# Editing a minibinder against an ArsR/SmtB family transcription factor

The target is an ArsR/SmtB family transcription factor from Actinomycetes.

Target sequence: MDGFTVLADPTRRRVVDALADGESDVSTLVDRLSLSQSLTSKHLKVLRDAGVVAVRIDGPRRVYRLSDQPLPDVIAWITPYYRRWSRGLDRLTELLSAEDADLPPANRKEDSDAE

Starting binder sequence: SIMEAAREVLREEQRLQERLREDPYETLKEAVERSAESPQAAILRWMDERDREVSEAIDEVEEELRRRRRQ

Predicted structure:
């Protein structure tokens, strides 16, 4: 199970969304999502086996939470695009800073183009 | 002005980048929900839009700076 498959299933997204708001046991998720207990447990098993959610035992309860990095494969996949985006933002920052440095400090007035 | 428009692009794109860094799931889910495409295609389109917005702003600023140097 990969993070794209998690994102593709609307019911699975609802389970993940509920856990993004805070940790929860199965009965609370069943009530909140209006799903059957069996369906909810099936989604939780799939998500746990994929590492998207984690479980801890709290007495007689199993409490589920999102893993610290619930979409690690998706994040790894977008990293090259994120880096390109960051380099572009750095370039734009540099260009706008150079424009400020070229203006004379005294008696500076910029034309208003449209306003 | 062209420079002020570019500063607005920079500000907005930096805001979007911080959103993605702080909450990757919510940010990418929104891109997927806006699209009838597969999650892969929706996310790629969203990332491509980020590159396009910034590249267009860079091109406009570079041309404006060249124009000012000719004057």

All structures and effects on binding described here are computed predictions, not measurements.

## The helical faces around target Leu92 and Phe4

Step 1, Leu10Glu/Glu33Lys/Arg50Ile/Glu62His, ranked far worse than the starting binder. In helix 1, binder Leu10 had nestled among target Leu89, Leu92, Thr93 and Leu96, while Glu62 in helix 3 had formed a salt bridge with target Arg91. Burying a charge among leucines and removing an ion pair could both be costly, but the variant could not be placed reliably, so the cause remained uncertain.

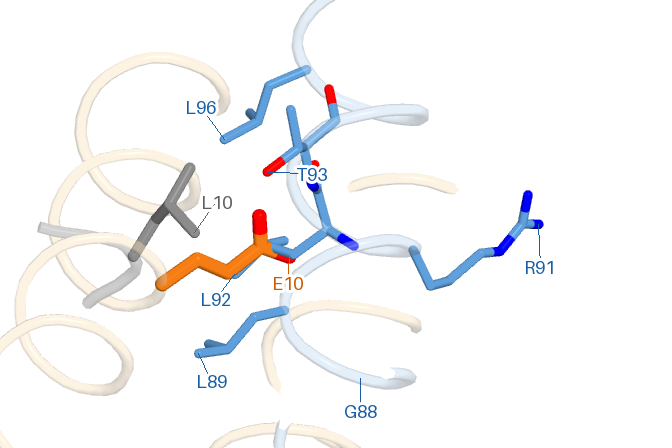
Leu10Glu laid onto the earlier pose near target Leu89, Leu92 and Leu96, with the old side chain gray, the new one orange and target residues blue. The close-ups each come from a single predicted structure, whose polar contacts are dashed; the text counts only contacts that most of the models share.

In step 2, Leu16Phe/Gln40Ile greatly reduced predicted binding. Binder Phe16 lay against target Trp85, as the leucine had, and Ile40 in helix 3 kept target Phe4 while adding Val74. However, binder Trp46 lost target Trp85, and binder Ile43 exchanged target Trp77 for Ile78. The new side chains may have disturbed their neighbours' packing.

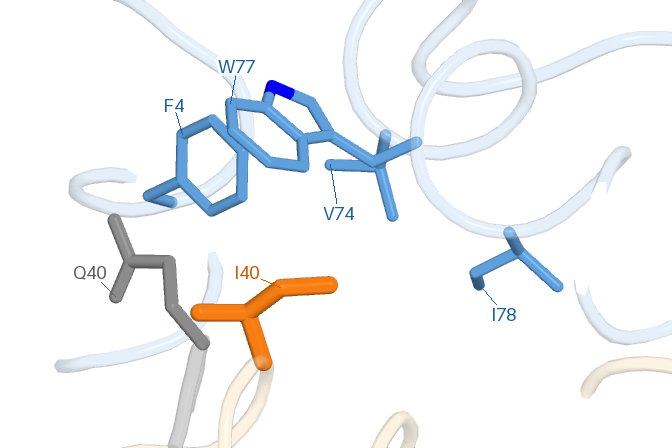
Gln40Ile with target Phe4, Val74, Trp77 and Ile78.

Step 3, Gln17His/Tyr25Val, left predicted binding essentially unchanged. In helix 1, binder His17 preserved the hydrogen bond to target Ser86 and added one to Tyr82. In helix 2, binder Val25 gave up the tyrosine's hydrogen bonds to target Asp17 and the Arg13 backbone, but had nonpolar partners in target Val16, Pro70 and Leu71. Gains and losses may have balanced.

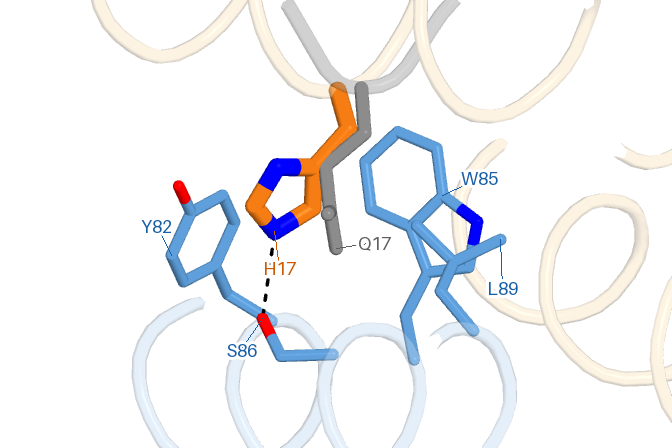
Gln17His beside target Tyr82, Trp85, Ser86 and Leu89.

With Leu10Phe/Ala57Val, step 4 ranked about level with the start. Binder Phe10 retained the three target leucines but not Thr93, and Val57 in helix 3 met target Leu92 just as alanine had. This patch seemed to accept these larger hydrophobic groups without rewarding them.

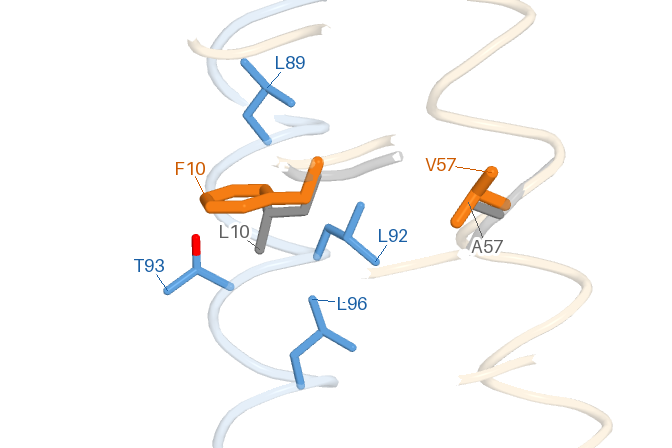
Leu10Phe/Ala57Val with target Leu89, Leu92, Thr93 and Leu96.

Step 5 introduced Ala6Met/Leu10Met/Pro39Trp/Trp46His, and predicted binding fell sharply. Binder Ala6 had rested on target Leu96, binder Pro39 on target Leu7 and Ala8, and binder Trp46 on target Trp85. Enlarging two compact contact residues may have crowded the interface, although no dependable model of the complex emerged to show this.

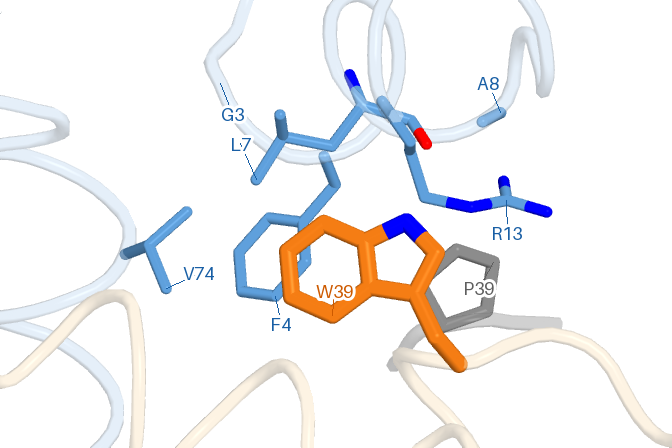
Pro39Trp near target Phe4, Leu7, Ala8 and Arg13.

Gln17Met/Gln40His, in step 6, made little difference to the ranking. Binder Met17 replaced the hydrogen bond to target Ser86 with simple packing, while His40 reached target Trp77 as well as Phe4. The added aromatic contact may have offset the polar loss. The starting binder remained the best design so far.

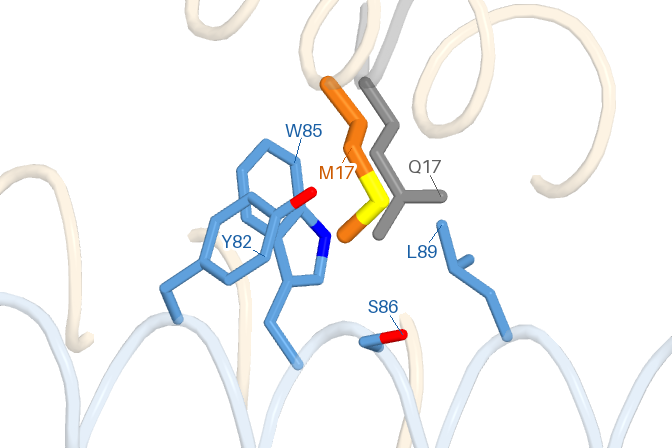
Gln17Met among target Tyr82, Trp85, Ser86 and Leu89.

## The charged surfaces near target Asp17 and Arg84

Step 7, Lys29Ala/Glu33Ser/Leu44Arg/Leu65Lys, improved predicted binding. In binder helix 2, Ala29 gave up a salt bridge with target Asp17 but still touched Arg13, and the serine at 33 removed a negative charge near that same aspartate. In binder helix 3, Arg44 hydrogen-bonded to target Tyr81, which leucine could only lie against. Binder Lys65 exchanged packing on target Glu99 for a salt bridge with Asp102 and a hydrogen bond to the Leu95 backbone.

A better match to these polar surfaces was a plausible explanation, though no single edit could be credited. All four were carried forward.

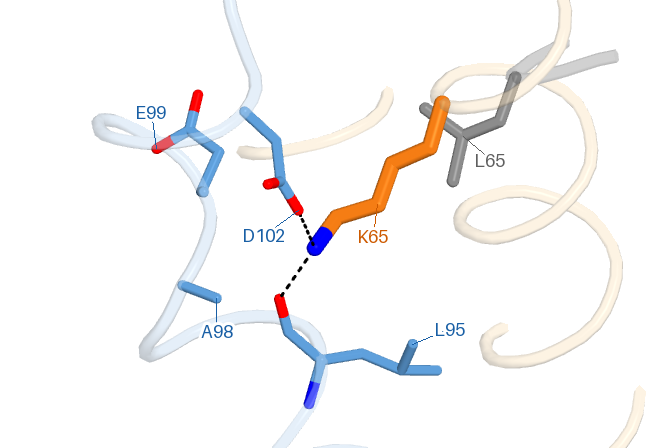
Leu65Lys with target Leu95, Ala98, Glu99 and Asp102.

Step 8 added Glu26Val/Asp51Asn and ranked better again. Binder Glu26 in helix 2 had paired with target Arg13 but also lay near the like charge of Asp17; valine only grazed both. In helix 3, binder Asn51 traded a salt bridge with target Arg84 for hydrogen bonds to the backbone of target Tyr81 and Trp85. Unlike a carboxylate, an amide can donate hydrogen bonds, so this ability or reduced repulsion may have outweighed the lost ion pairs. This became the best design so far.

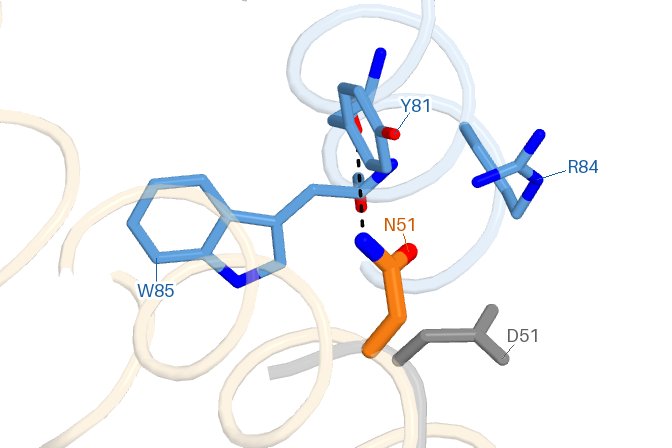
Asp51Asn beside target Tyr81, Arg84 and Trp85.

## The aromatic stretch from target Trp77 to Trp85

In step 9, Gln17His/Arg68Gln left predicted binding about where it was. Binder His17 again added a hydrogen bond to target Tyr82. Near the end of helix 3, binder Gln68 lost the arginine's salt bridge with target Asp100 and lay against Leu103 instead. The exchanges apparently offered no net advantage, and neither was kept.

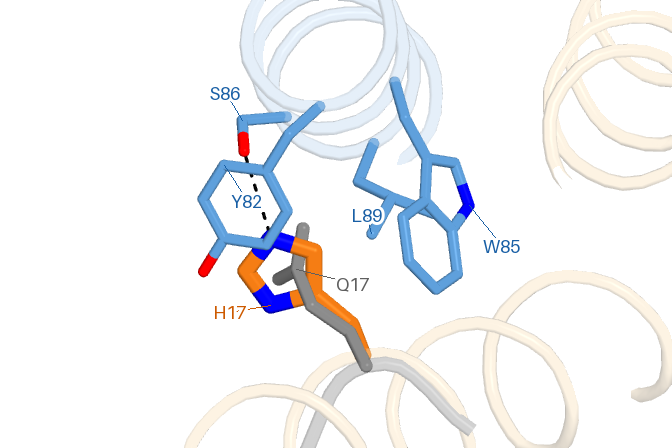
Gln17His with target Tyr82, Trp85, Ser86 and Leu89.

Step 10, Ala6Trp/Leu16Phe/Gln40Met/Asn51Asp, ranked far below the best design so far. It removed the amide at binder position 51 that had bonded to the target backbone, and put bulkier rings beside target Leu96 and Trp85. Either could have hurt, and Phe16 had also featured in step 2, but without a trustworthy pose the contacts could not settle the cause.

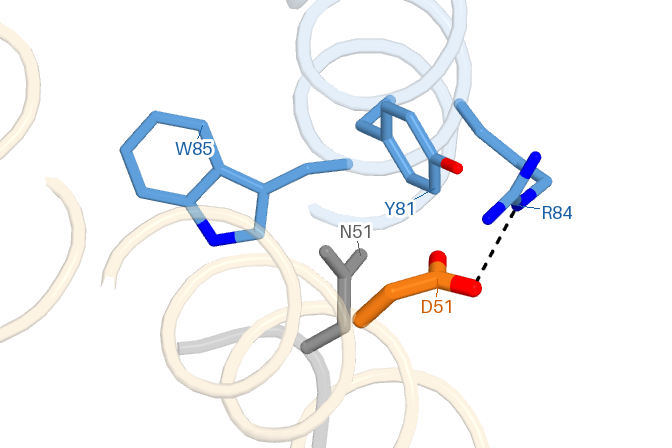
Asn51Asp near target Tyr81, Arg84 and Trp85.

Gln40Pro/Glu53Val reduced predicted binding in step 11. Binder Gln40 had by now been touching both target Phe4 and Trp77, whereas proline reached only Phe4. Binder position 53, in helix 3, made no lasting contact in either form. The lost tryptophan contact was a candidate explanation, though an indirect effect of the valine could not be excluded.

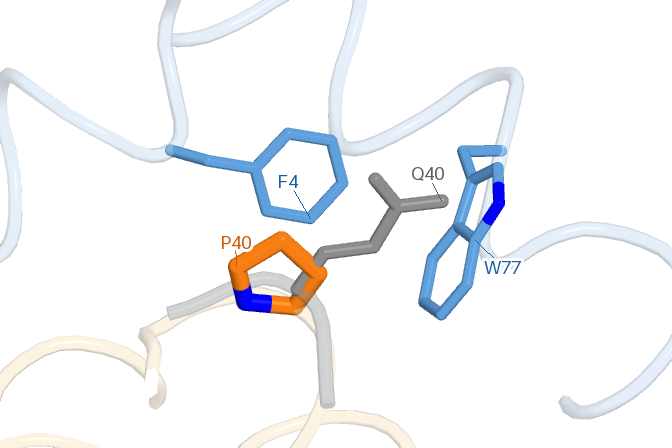
Gln40Pro with target Phe4 and Trp77.

Step 12 combined Gln17His/Gln40Pro and also ranked worse. Binder His17 made its extra hydrogen bond to target Tyr82, but Pro40 again missed target Trp77. Farther along helix 3, binder Met47 and Val61 parted from target Trp85 and Leu95, respectively. Since His17 had appeared only in neutral variants before, proline was the likelier cause in this setting.

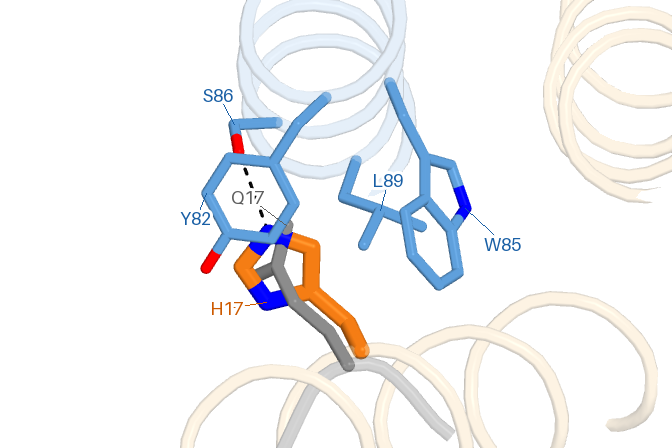
Gln17His amid target Tyr82, Trp85, Ser86 and Leu89.

## The pocket around target Val16 and Leu71, and the surface near Arg91

Step 13 repeated Gln17His/Tyr25Val on the best design so far, with no appreciable change in rank. Binder Tyr25 had spanned target Leu7, Arg13, Val16, Leu47, Val52 and Leu71; valine touched a smaller set, target Val16, Val52, Pro70 and Leu71. Binder His17 bonded to target Tyr82 as before. The large ring at 25 thus appeared dispensable, at least alongside histidine, but the pair was not retained.

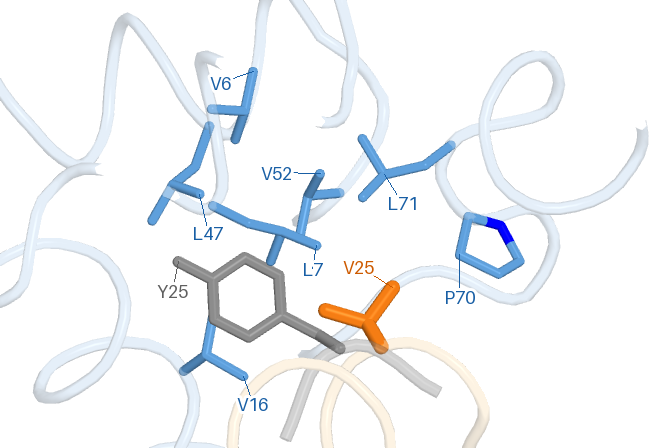
Tyr25Val with target Leu7, Val16, Val52, Pro70 and Leu71.

After Ser1Lys/Leu10Asn/Tyr25Ile/Ile58Tyr in step 14, predicted binding was much reduced. Binder Asn10 hydrogen-bonded to target Thr93 but placed a polar amide against Leu92 and Leu96. In helix 3, binder Tyr58 lost the isoleucine's contact with target Gly88. Binder Ile25 still met target Val16, Pro70 and Leu71, and the binder's first residue had no stable partner. A poorer fit around target Leu92 was a reasonable, unproven explanation.

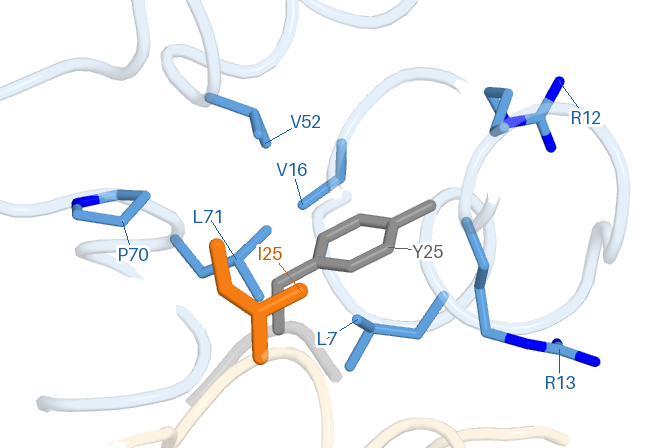
Tyr25Ile near target Leu7, Arg13, Val16, Pro70 and Leu71.

Step 15, Val32Phe/Glu62Asp, ranked far worse. In helix 2, binder Phe32 touched target Leu7 and Arg13 rather than Leu7 and Ala8, while binder Pro24 and Tyr25 lost contacts, suggesting that the ring displaced the helix. Binder Asp62 kept the salt bridge with target Arg91 but, being shorter than glutamate, no longer reached Leu95. Conserving the charge had not conserved the packing.

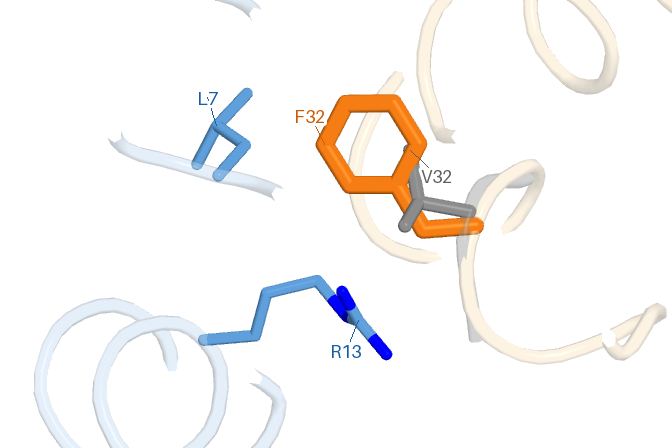
Val32Phe with target Leu7 and Arg13, the old binder laid onto the new pose.

In step 16, Gln14Arg/Leu16Glu/Tyr25Val/Gln40Pro improved predicted binding. Binder Gln14 in helix 1 had only brushed the target; the longer, positive arginine lay along target Leu89, formed a salt bridge with Asp90 and hydrogen-bonded to Thr93. Binder Glu16 stayed against target Trp85. Binder Val25 sat among target Val16, Val52, Leu66, Pro70 and Leu71, and this time binder Pro40 held both target Phe4 and Trp77.

Arg14 offered the clearest chemical explanation, since earlier Val25 variants had been neutral and Pro40 variants worse, but it was never tested alone. All four edits entered the best design so far.

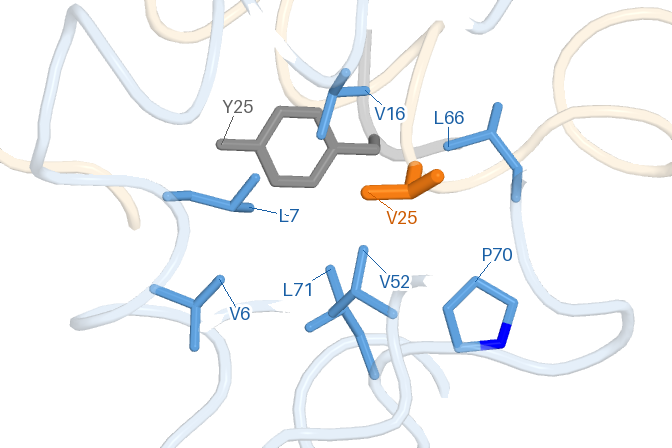
Tyr25Val among target Val16, Val52, Leu66, Pro70 and Leu71.

Step 17, Ser1Asp/Val25Asn/Pro40Val/Arg68Glu, brought a large drop in predicted binding. Binder Asn25 merely skimmed the nonpolar pocket that valine had occupied. At binder position 68, contact with target Leu103 gave way to a negative charge close to target Glu99. Binder Val40 kept both aromatic partners and Asp1 made no steady contact, so lost pocket packing and charge repulsion seemed the likeliest causes.

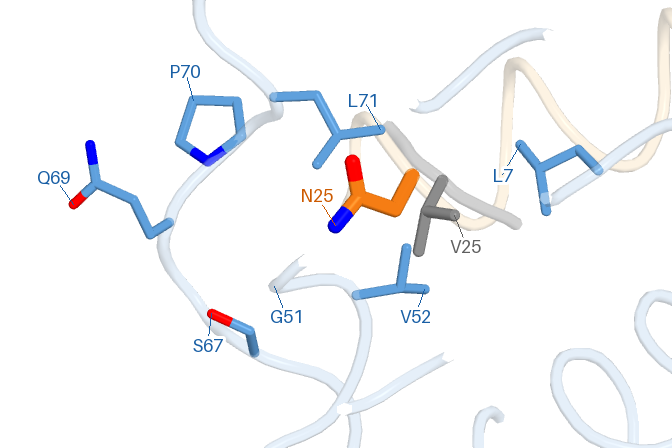
Val25Asn with target Leu7, Val52, Gln69, Pro70 and Leu71.

## The contacts around target Trp77, Tyr82 and Gly88

Ile43Glu/Asp48Asn/Ile58Val/Arg69Glu ranked much worse in step 18. All four lay in binder helix 3. Glu43 put a charge against target Phe4 and lost Trp77, while binder Val58, one carbon smaller than isoleucine, no longer reached target Gly88. Binder positions 48 and 69 had little or no contact before or after, which suggested that the two isoleucines mattered more.

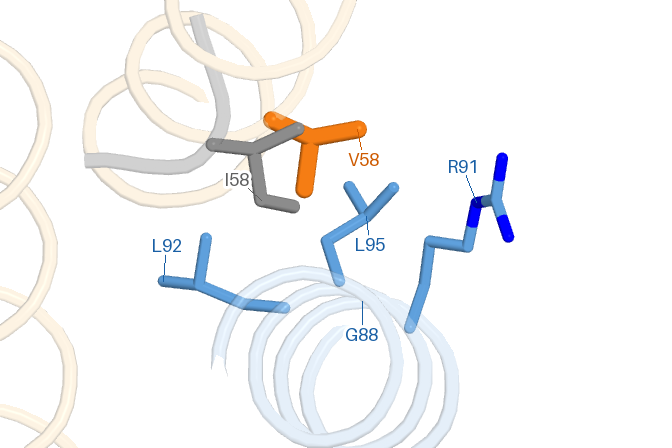
Ile58Val beside target Gly88, Arg91, Leu92 and Leu95.

Step 19, Arg21Glu/Asp23Asn, left predicted binding practically unchanged. In helix 1, binder Glu21 hydrogen-bonded to target Tyr82 as arginine had, and also rested against it. The binder's loop residue Asn23 made only glancing contact with target Ala20 and Leu66. A tyrosine hydroxyl can both donate and accept hydrogen bonds, which may explain why charge reversal was tolerated. Neither edit was kept.

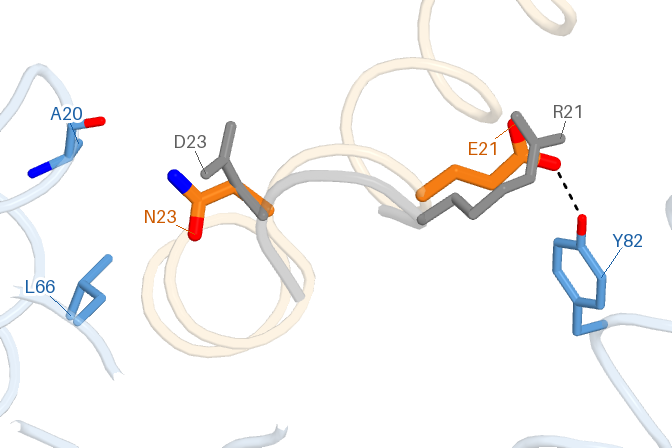
Arg21Glu/Asp23Asn with target Ala20, Leu66 and Tyr82.

## The whole interface

The best design overall came from step 16 and ranked far better than the start, with a confidently predicted interface. It carried Gln14Arg/Leu16Glu/Tyr25Val/Glu26Val/Lys29Ala/Glu33Ser/Gln40Pro/Leu44Arg/Asp51Asn/Leu65Lys.

Final binder sequence: SIMEAAREVLREERREQERLREDPVVTLAEAVSRSAESPPAAIRRWMDERNREVSEAIDEVEEEKRRRRRQ

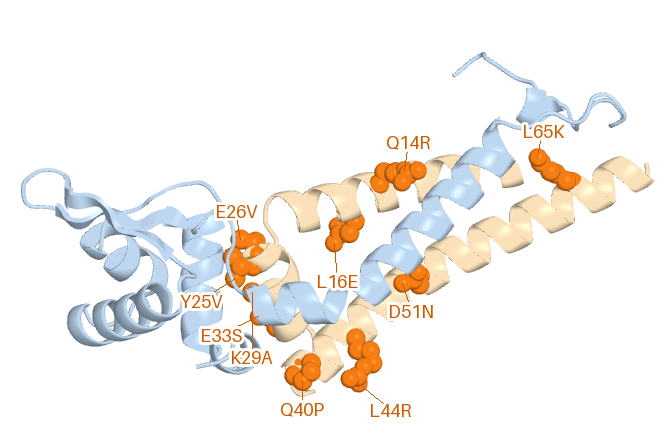
The whole final complex, with the target pale blue, the binder pale orange and side chains that differ from the start as orange spheres.

Because every step combined edits, the preferences of single positions are inferences. The predictions favor hydrophobic packing in three places: binder Leu10 and Ile58 on the leucine-rich helix around target Leu92, binder Ile43 on target Phe4 and Trp77, and valine or tyrosine at binder position 25 beside target Val16 and Leu71. Proline at binder position 40 was favored only in the variant where it kept target Trp77.

Around these patches, the predictions favor polar side chains with specific partners: binder Arg14 for target Asp90 and Thr93, binder Asn51 and Lys65 for the target backbone, and binder Glu62 for both target Arg91 and Leu95. Facing target Arg13 and Asp17, they favor small neutral residues at binder positions 26, 29 and 33.

They argue against strongly polar or charged residues at binder positions 10, 25 and 43, an acid at 68 near target Glu99, resizing binder Ile58 or shortening Glu62, and bulky aromatic rings at binder positions 6, 16, 32 and 39.